# Mutations in a minibinder against an Actinomycetes ESAT-6-like protein

A tryptophan on a target helix, with charged side chains and a proline-containing loop nearby, marked the site where a 71-residue minibinder was modelled against an ESAT-6-like protein from Actinomycetes. Every structure and outcome here was computed, and nothing was measured in a laboratory.

Target sequence: MAHSFDELVEIQRAANQAHNRVEELRDSYGPPASSTWTGEQTETWETAWRAWRDLARDVQTAVTEHAQEQGQSRHEVEEALKKAVRHGYEA

Starting binder: SEKERIIQKQIDFFAKLVKEDVDLGSIIDFIANLVKEILKQFGKKEQKIFIKKLRKLLGRKGAEKILKMVQ

Here is the predicted structure of the unmutated complex.
Amino acid sequence: MAHSFDELVEIQRAANQAHNRVEELRDSYGPPASSTWTGEQTETWETAWRAWRDLARDVQTAVTEHAQEQGQSRHEVEEALKKAVRHGYEA
Amino acid sequence: SEKERIIQKQIDFFAKLVKEDVDLGSIIDFIANLVKEILKQFGKKEQKIFIKKLRKLLGRKGAEKILKMVQ
Repeated sequence: MAHSFDELVEIQRAANQAHNRVEELRDSYGPPASSTWTGEQTETWETAWRAWRDLARDVQTAVTEHAQEQGQSRHEVEEALKKAVRHGYEA
Repeated sequence: SEKERIIQKQIDFFAKLVKEDVDLGSIIDFIANLVKEILKQFGKKEQKIFIKKLRKLLGRKGAEKILKMVQ
């Protein structure tokens, strides 16, 4: 069963939040795979990266299924998601 | 090195994804997005290492398609 569009928005929002955390850690620690990262910093970054990656895959899968069920292209659904996430932030 | 270990882990993830997914067309945009984000995290030296491994995994044409979508 495909997700509703509102459910896609929630998954995309979660993916965006996870992505922001990856970027925050990079800004704080310096580039990933730097020899100056501690083991703890590396593990923390890798955990955040995997969390984002998994959510991004969930979005891709859900968008694909939704587009197929609705007779839309994946691109149309993705563009609609970008707009909906922007509006949801500001309400 | 630590940098190469992280890069290899991401290449291994792509290898598993490609083997598990029967509809490669539906995941190609996802793979391109991941490649774009991975390259942002690394400097040029690490980017070259990643691209070399990506070409080994996907073949020259496959990797070029992904990299063209990113750049």

That tryptophan, target Trp49, initially touched Gln10 on the binder's first helix and Glu37 and Ile38 on its second. All mutations were in the binder, and each variant was built from and compared with the incumbent, the best design up to that point.

## 1. F13K+D29N+F42M

F13K+D29N+F42M ranked far worse than the starting design. Binder Phe13 had rested against target Arg53, Asp29 had formed a salt bridge with target Arg74, and loop residue Phe42 had covered target Pro32 and Ala33. The variant could not be placed reliably. Charge repulsion, a lost ion pair and poorer packing were all plausible causes.

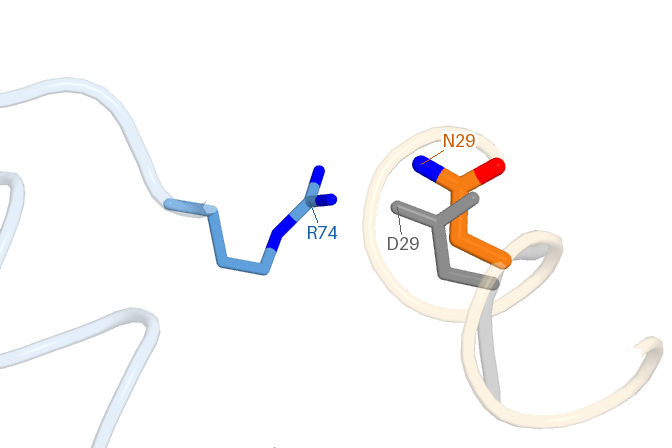
D29N overlaid on the earlier pose, with the old side chain gray, the new one orange and target Arg74 blue. Here and below, any dashes link polar atoms that lie close in one sampled model; the text counts only contacts that most of the models share.

## 2. E2Q+Q10I+L34V

With E2Q+Q10I+L34V, the modelled interface deteriorated severely. Binder Glu2 had only grazed target Thr42, but Gln10 had hydrogen-bonded to target Trp49 and Arg53, and Leu34 had lain against target Trp52 and Arg53. Isoleucine's nonpolar side chain and valine's shorter reach may both have mattered, though no dependable pose emerged.

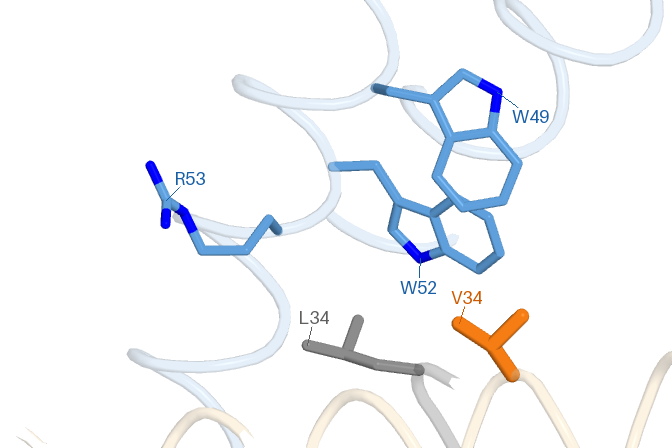
L34V beside target Trp49, Trp52 and Arg53.

## 3. F30I

F30I was predicted to impair binding greatly. On the binder's second helix, Phe30 had spanned target Ala56, Arg57 and Gln60. The new arrangement was uncertain, but isoleucine, which branches next to the backbone, may have fitted this patch poorly.

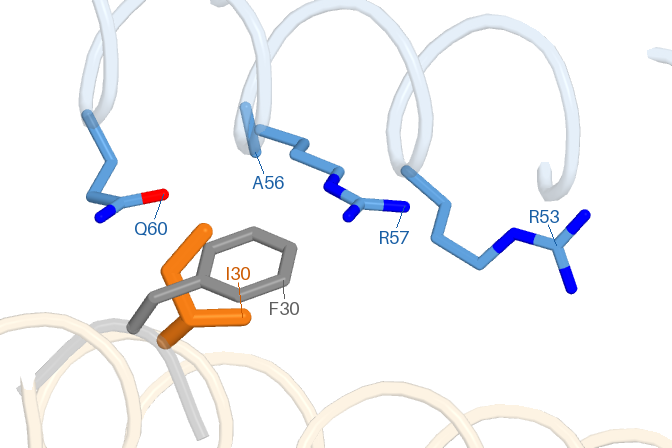
F30I near target Ala56, Arg57 and Gln60.

## 4. Q10H+E37A+Q41N

A large reduction in affinity was expected from Q10H+E37A+Q41N. Besides replacing binder Gln10, it removed Glu37, which had hydrogen-bonded to target His19 and leaned on target Trp49 and Trp52. It also shortened binder Gln41, a hydrogen-bond partner of target Glu23. No trustworthy complex resulted, and the effects could not be separated.

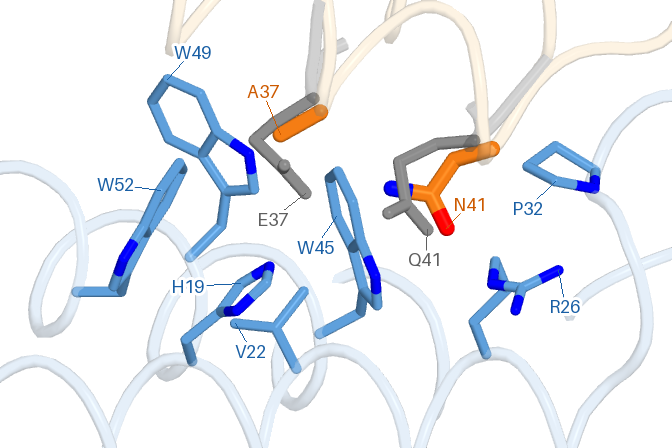
Q41N and E37A among target His19, Arg26, Trp45, Trp49 and Trp52.

## 5. F42D

F42D was predicted to be highly damaging. It exchanged the binder ring lying on target Pro32 and Ala33 for a small carboxylate, and the binder's placement became uncertain. Those nonpolar side chains probably offered little to offset the cost of burying a charge.

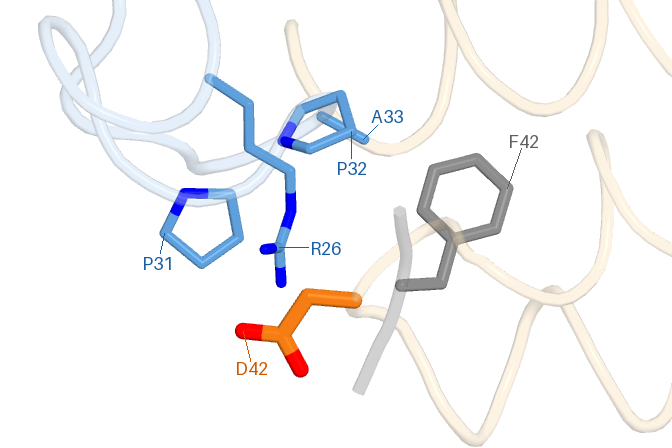
F42D overlaid on the earlier pose near target Pro31, Pro32 and Ala33.

## 6. F13M

The modelled interface deteriorated sharply under F13M, leaving no credible pose. Binder Phe13 had contacted target Arg53, and a flat ring may have suited that arginine better than flexible methionine did.

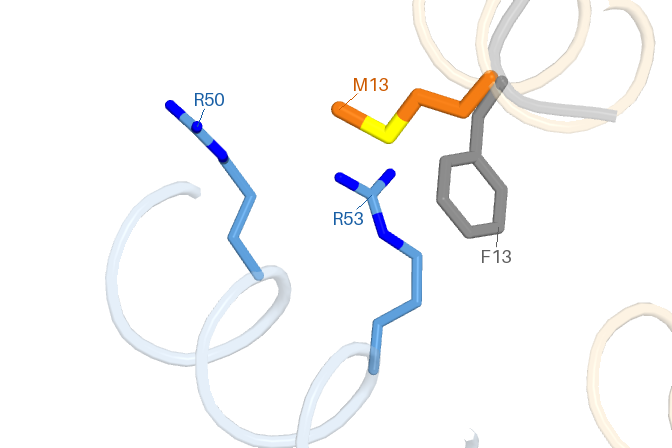
F13M overlaid on the earlier pose beside target Arg50 and Arg53.

## 7. F30V

F30V ranked far worse, again without a reliable pose. Valine shares isoleucine's early branch and is smaller still, so it probably failed to cover target Ala56, Arg57 and Gln60.

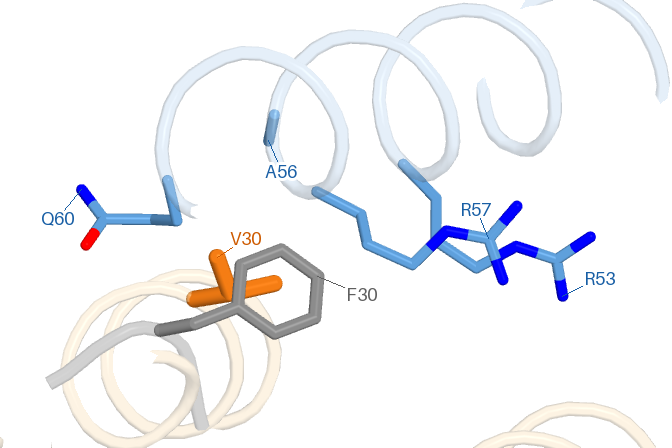
F30V facing target Ala56, Arg57 and Gln60.

## 8. E2D+K9R+E37D

E2D+K9R+E37D was expected to reduce affinity, so the starting design remained the incumbent. Binder Asp2 made no persistent contact, while Arg9 preserved the salt bridge to target Glu46. Binder Asp37 hydrogen-bonded to target His19 and Trp49 but no longer packed against them, and it stayed near the like-charged target Glu23. The reduced packing may have contributed.

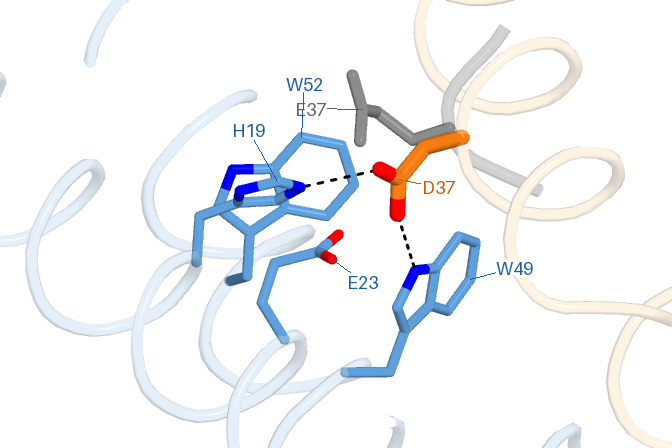
E37D with target His19, Glu23, Trp49 and Trp52.

## 9. L24K+I27D+F30L

L24K+I27D+F30L was predicted to improve binding and became the incumbent. In the binder loop, Ile27 had only brushed target Gln60, whereas Asp27 packed against it and formed a salt bridge with target Arg74. Binder Leu30 retained the phenylalanine's partners. Binder Lys24, replacing a leucine with no lasting contact, approached the like-charged target Arg57.

The pose also shifted. Binder Ile7, Gln10 and Phe13 gained packing on target Ala33, Pro32 and Glu46, respectively. Binder Arg5 and Lys9 lost their salt bridges to target Glu46, and Gln10 lost its hydrogen bond to target Trp49. The new ion pair was a plausible benefit, but no variant isolated it.

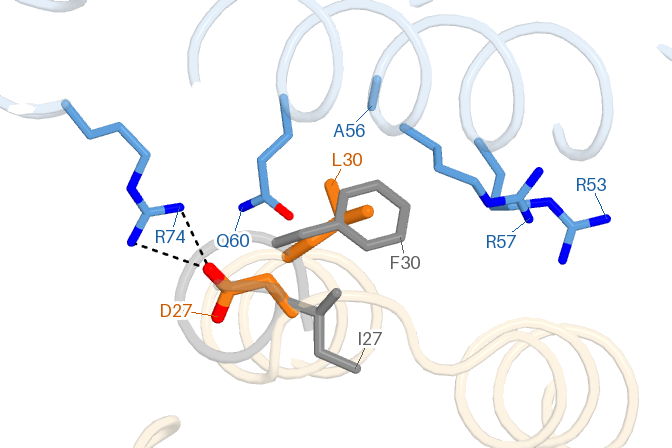
F30L and I27D with target Ala56, Arg57, Gln60 and Arg74.

## 10. F13P+L17V+F42S

Against the new incumbent, F13P+L17V+F42S ranked far worse. Binder Phe13 and Leu17 had both covered target Trp49 and Arg50, and Phe42 had still met the target loop. The variant's position was unresolved. All the replacements removed nonpolar surface, and proline may also have disrupted the first helix.

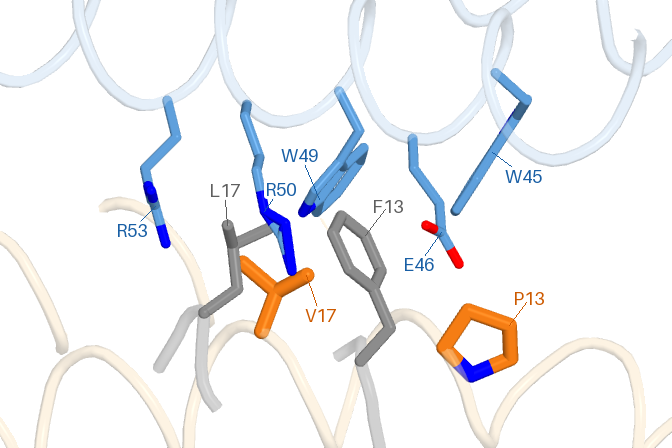
L17V and F13P near target Glu46, Trp49, Arg50 and Arg53.

## 11. K40N

K40N was predicted to be tolerated, ranking about the same, and was not carried forward. Either side chain merely skimmed target Arg26, consistent with a peripheral position. Binder Gln10 gained a hydrogen bond to the backbone of target Ala33, without evident benefit.

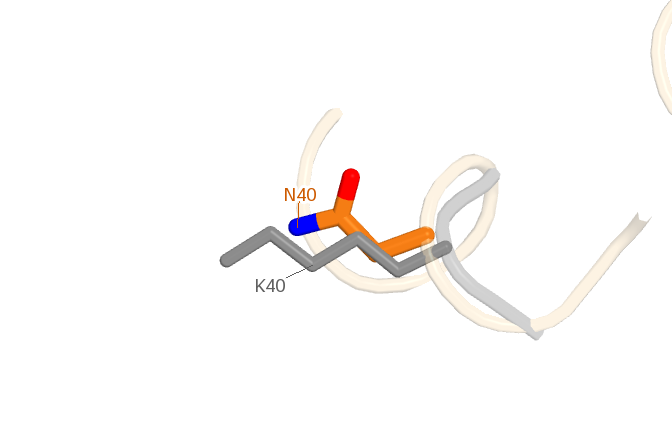
K40N, with no target residue near enough to be drawn.

## 12. E37I+I38L+Q41E

Binding was predicted to be greatly impaired by E37I+I38L+Q41E. Binder Ile37 still touched target Trp49 and Trp52 but gave up the hydrogen bond to target His19, while Leu38 stayed on target Trp49. Binder Glu41 formed a salt bridge with target Arg26 but lay near acidic target Glu23. Contacts along the first helix also rearranged. The lost bond and added repulsion may have outweighed the new ion pair.

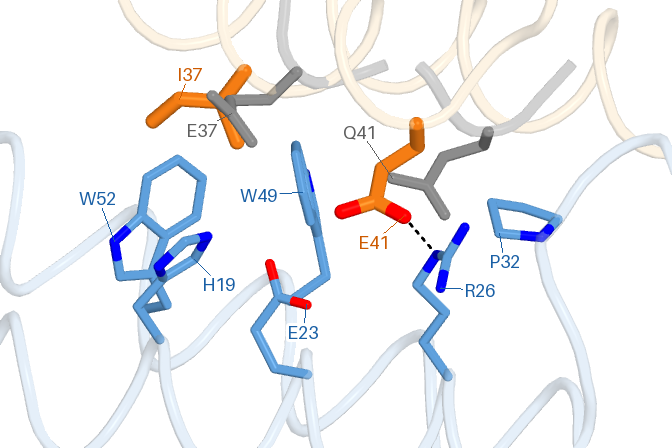
Q41E and E37I among target His19, Glu23, Arg26, Trp49 and Trp52.

## 13. Q10R

Q10R improved the modelled interface and was carried forward. Binder Gln10 had hydrogen-bonded to the backbone of target Pro32 and packed against target Pro32 and Trp45. Arginine kept these contacts, adding a bond to the backbone of target Ser35 and packing on target Trp37. Its long side chain and guanidinium group apparently suited this loop, although binder Phe42 lost contact with target Pro32, as did binder Glu46 with target Ala33.

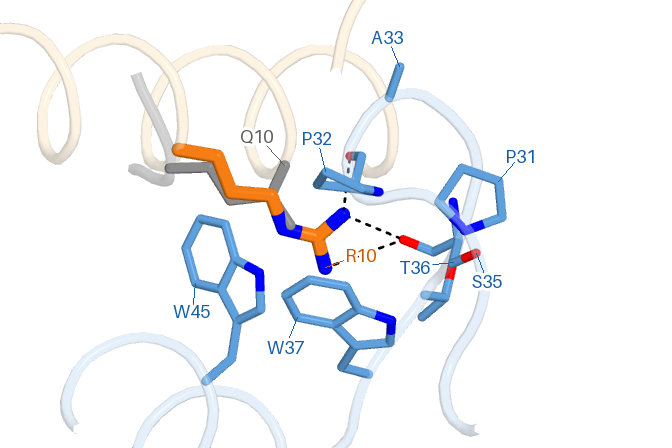
Q10R beside target Pro32, Ser35, Trp37 and Trp45.

## 14. R10I

R10I was expected to reduce affinity. Isoleucine maintained packing on target Pro32, Trp37 and Trp45 but could not hydrogen-bond to the loop backbone, and binder Phe13, Gln41 and Phe42 each lost some packing. Nonpolar contact alone seemed unable to replace arginine.

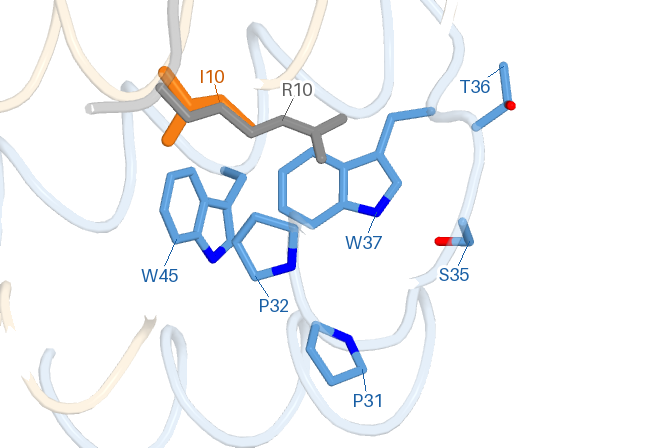
R10I near target Pro32, Ser35, Trp37 and Trp45.

## 15. R10K

R10K ranked worse than the incumbent. Lysine reproduced arginine's packing and its hydrogen bonds to the backbone of target Pro32 and Ser35, and binder Phe42 and Glu46 regained their earlier loop contacts. The contacts therefore did not explain the decline.

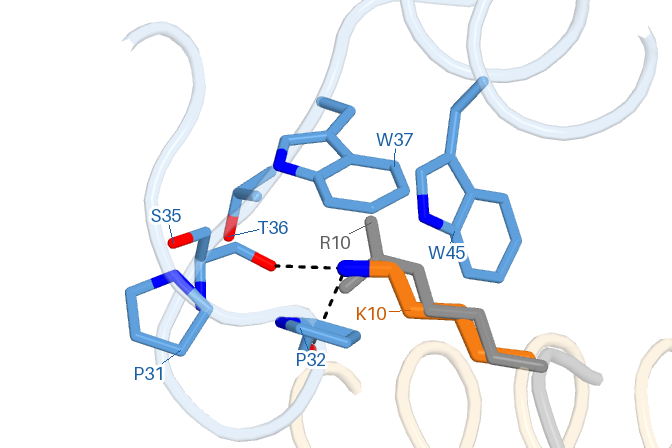
R10K with target Pro32, Ser35, Trp37 and Trp45.

## 16. F14W+K24M+E37M

F14W+K24M+E37M was predicted to be damaging. Binder Trp14 kept the phenylalanine's contacts with target Trp45 and Trp49 and also reached target Pro32. Binder Met24 removed a like charge beside target Arg57 but scarcely touched that residue. Binder Met37 packed against target His19 instead of hydrogen-bonding to it, and Phe42 left target Ala33. These losses may have outweighed the gains, but no mutation could be singled out.

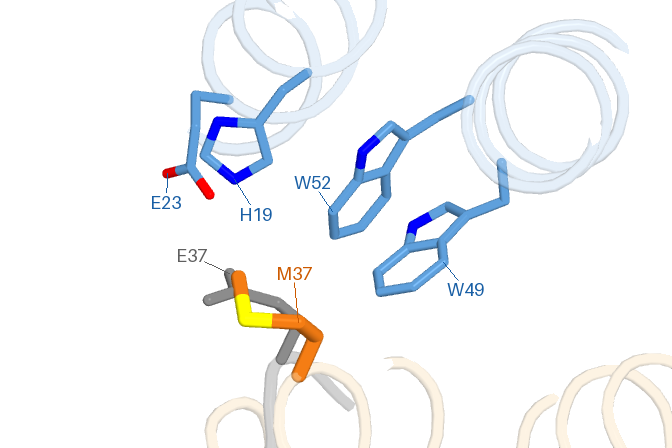
E37M beside target His19, Glu23, Trp49 and Trp52.

## The final design and the target's preferences

The best design carried Q10R+L24K+I27D+F30L and ranked far better than the start, with a confidently predicted interface.

Final binder: SEKERIIQKRIDFFAKLVKEDVDKGSDIDLIANLVKEILKQFGKKEQKIFIKKLRKLLGRKGAEKILKMVQ

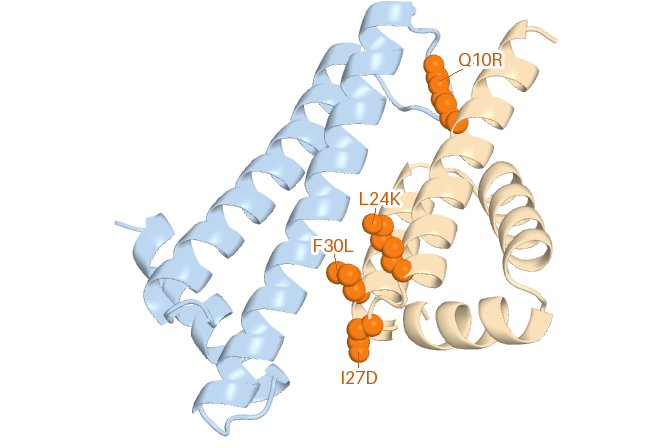
The final complex, with the target pale blue, the binder pale orange and side chains differing from the start as orange spheres.

The predictions favored a hydrophobic binder face of Phe13, Phe14, Leu17, Leu34 and Ile38 over the target helix bearing Trp45, Trp49 and Trp52. At the target loop, they preferred arginine at binder position 10 to glutamine, isoleucine or lysine, with binder Phe42 against target Ala33. Binder position 30 accommodated phenylalanine or, alongside other mutations, leucine.

Around this core, the favored design matched target arginines with acids: binder Asp27 and Asp29 met target Arg74, while binder Glu20 and Asp21 between them met target Arg50, Arg53 and Arg57. Binder Glu37 and Gln41 supplied hydrogen bonds to target His19 and Arg26, respectively.

The clearest binder substitutions to avoid, each predicted alone in the starting design, were isoleucine or valine at position 30, methionine at 13 and aspartate at 42. Replacing binder Glu37 was also consistently disfavored, though it was tested only together with other mutations.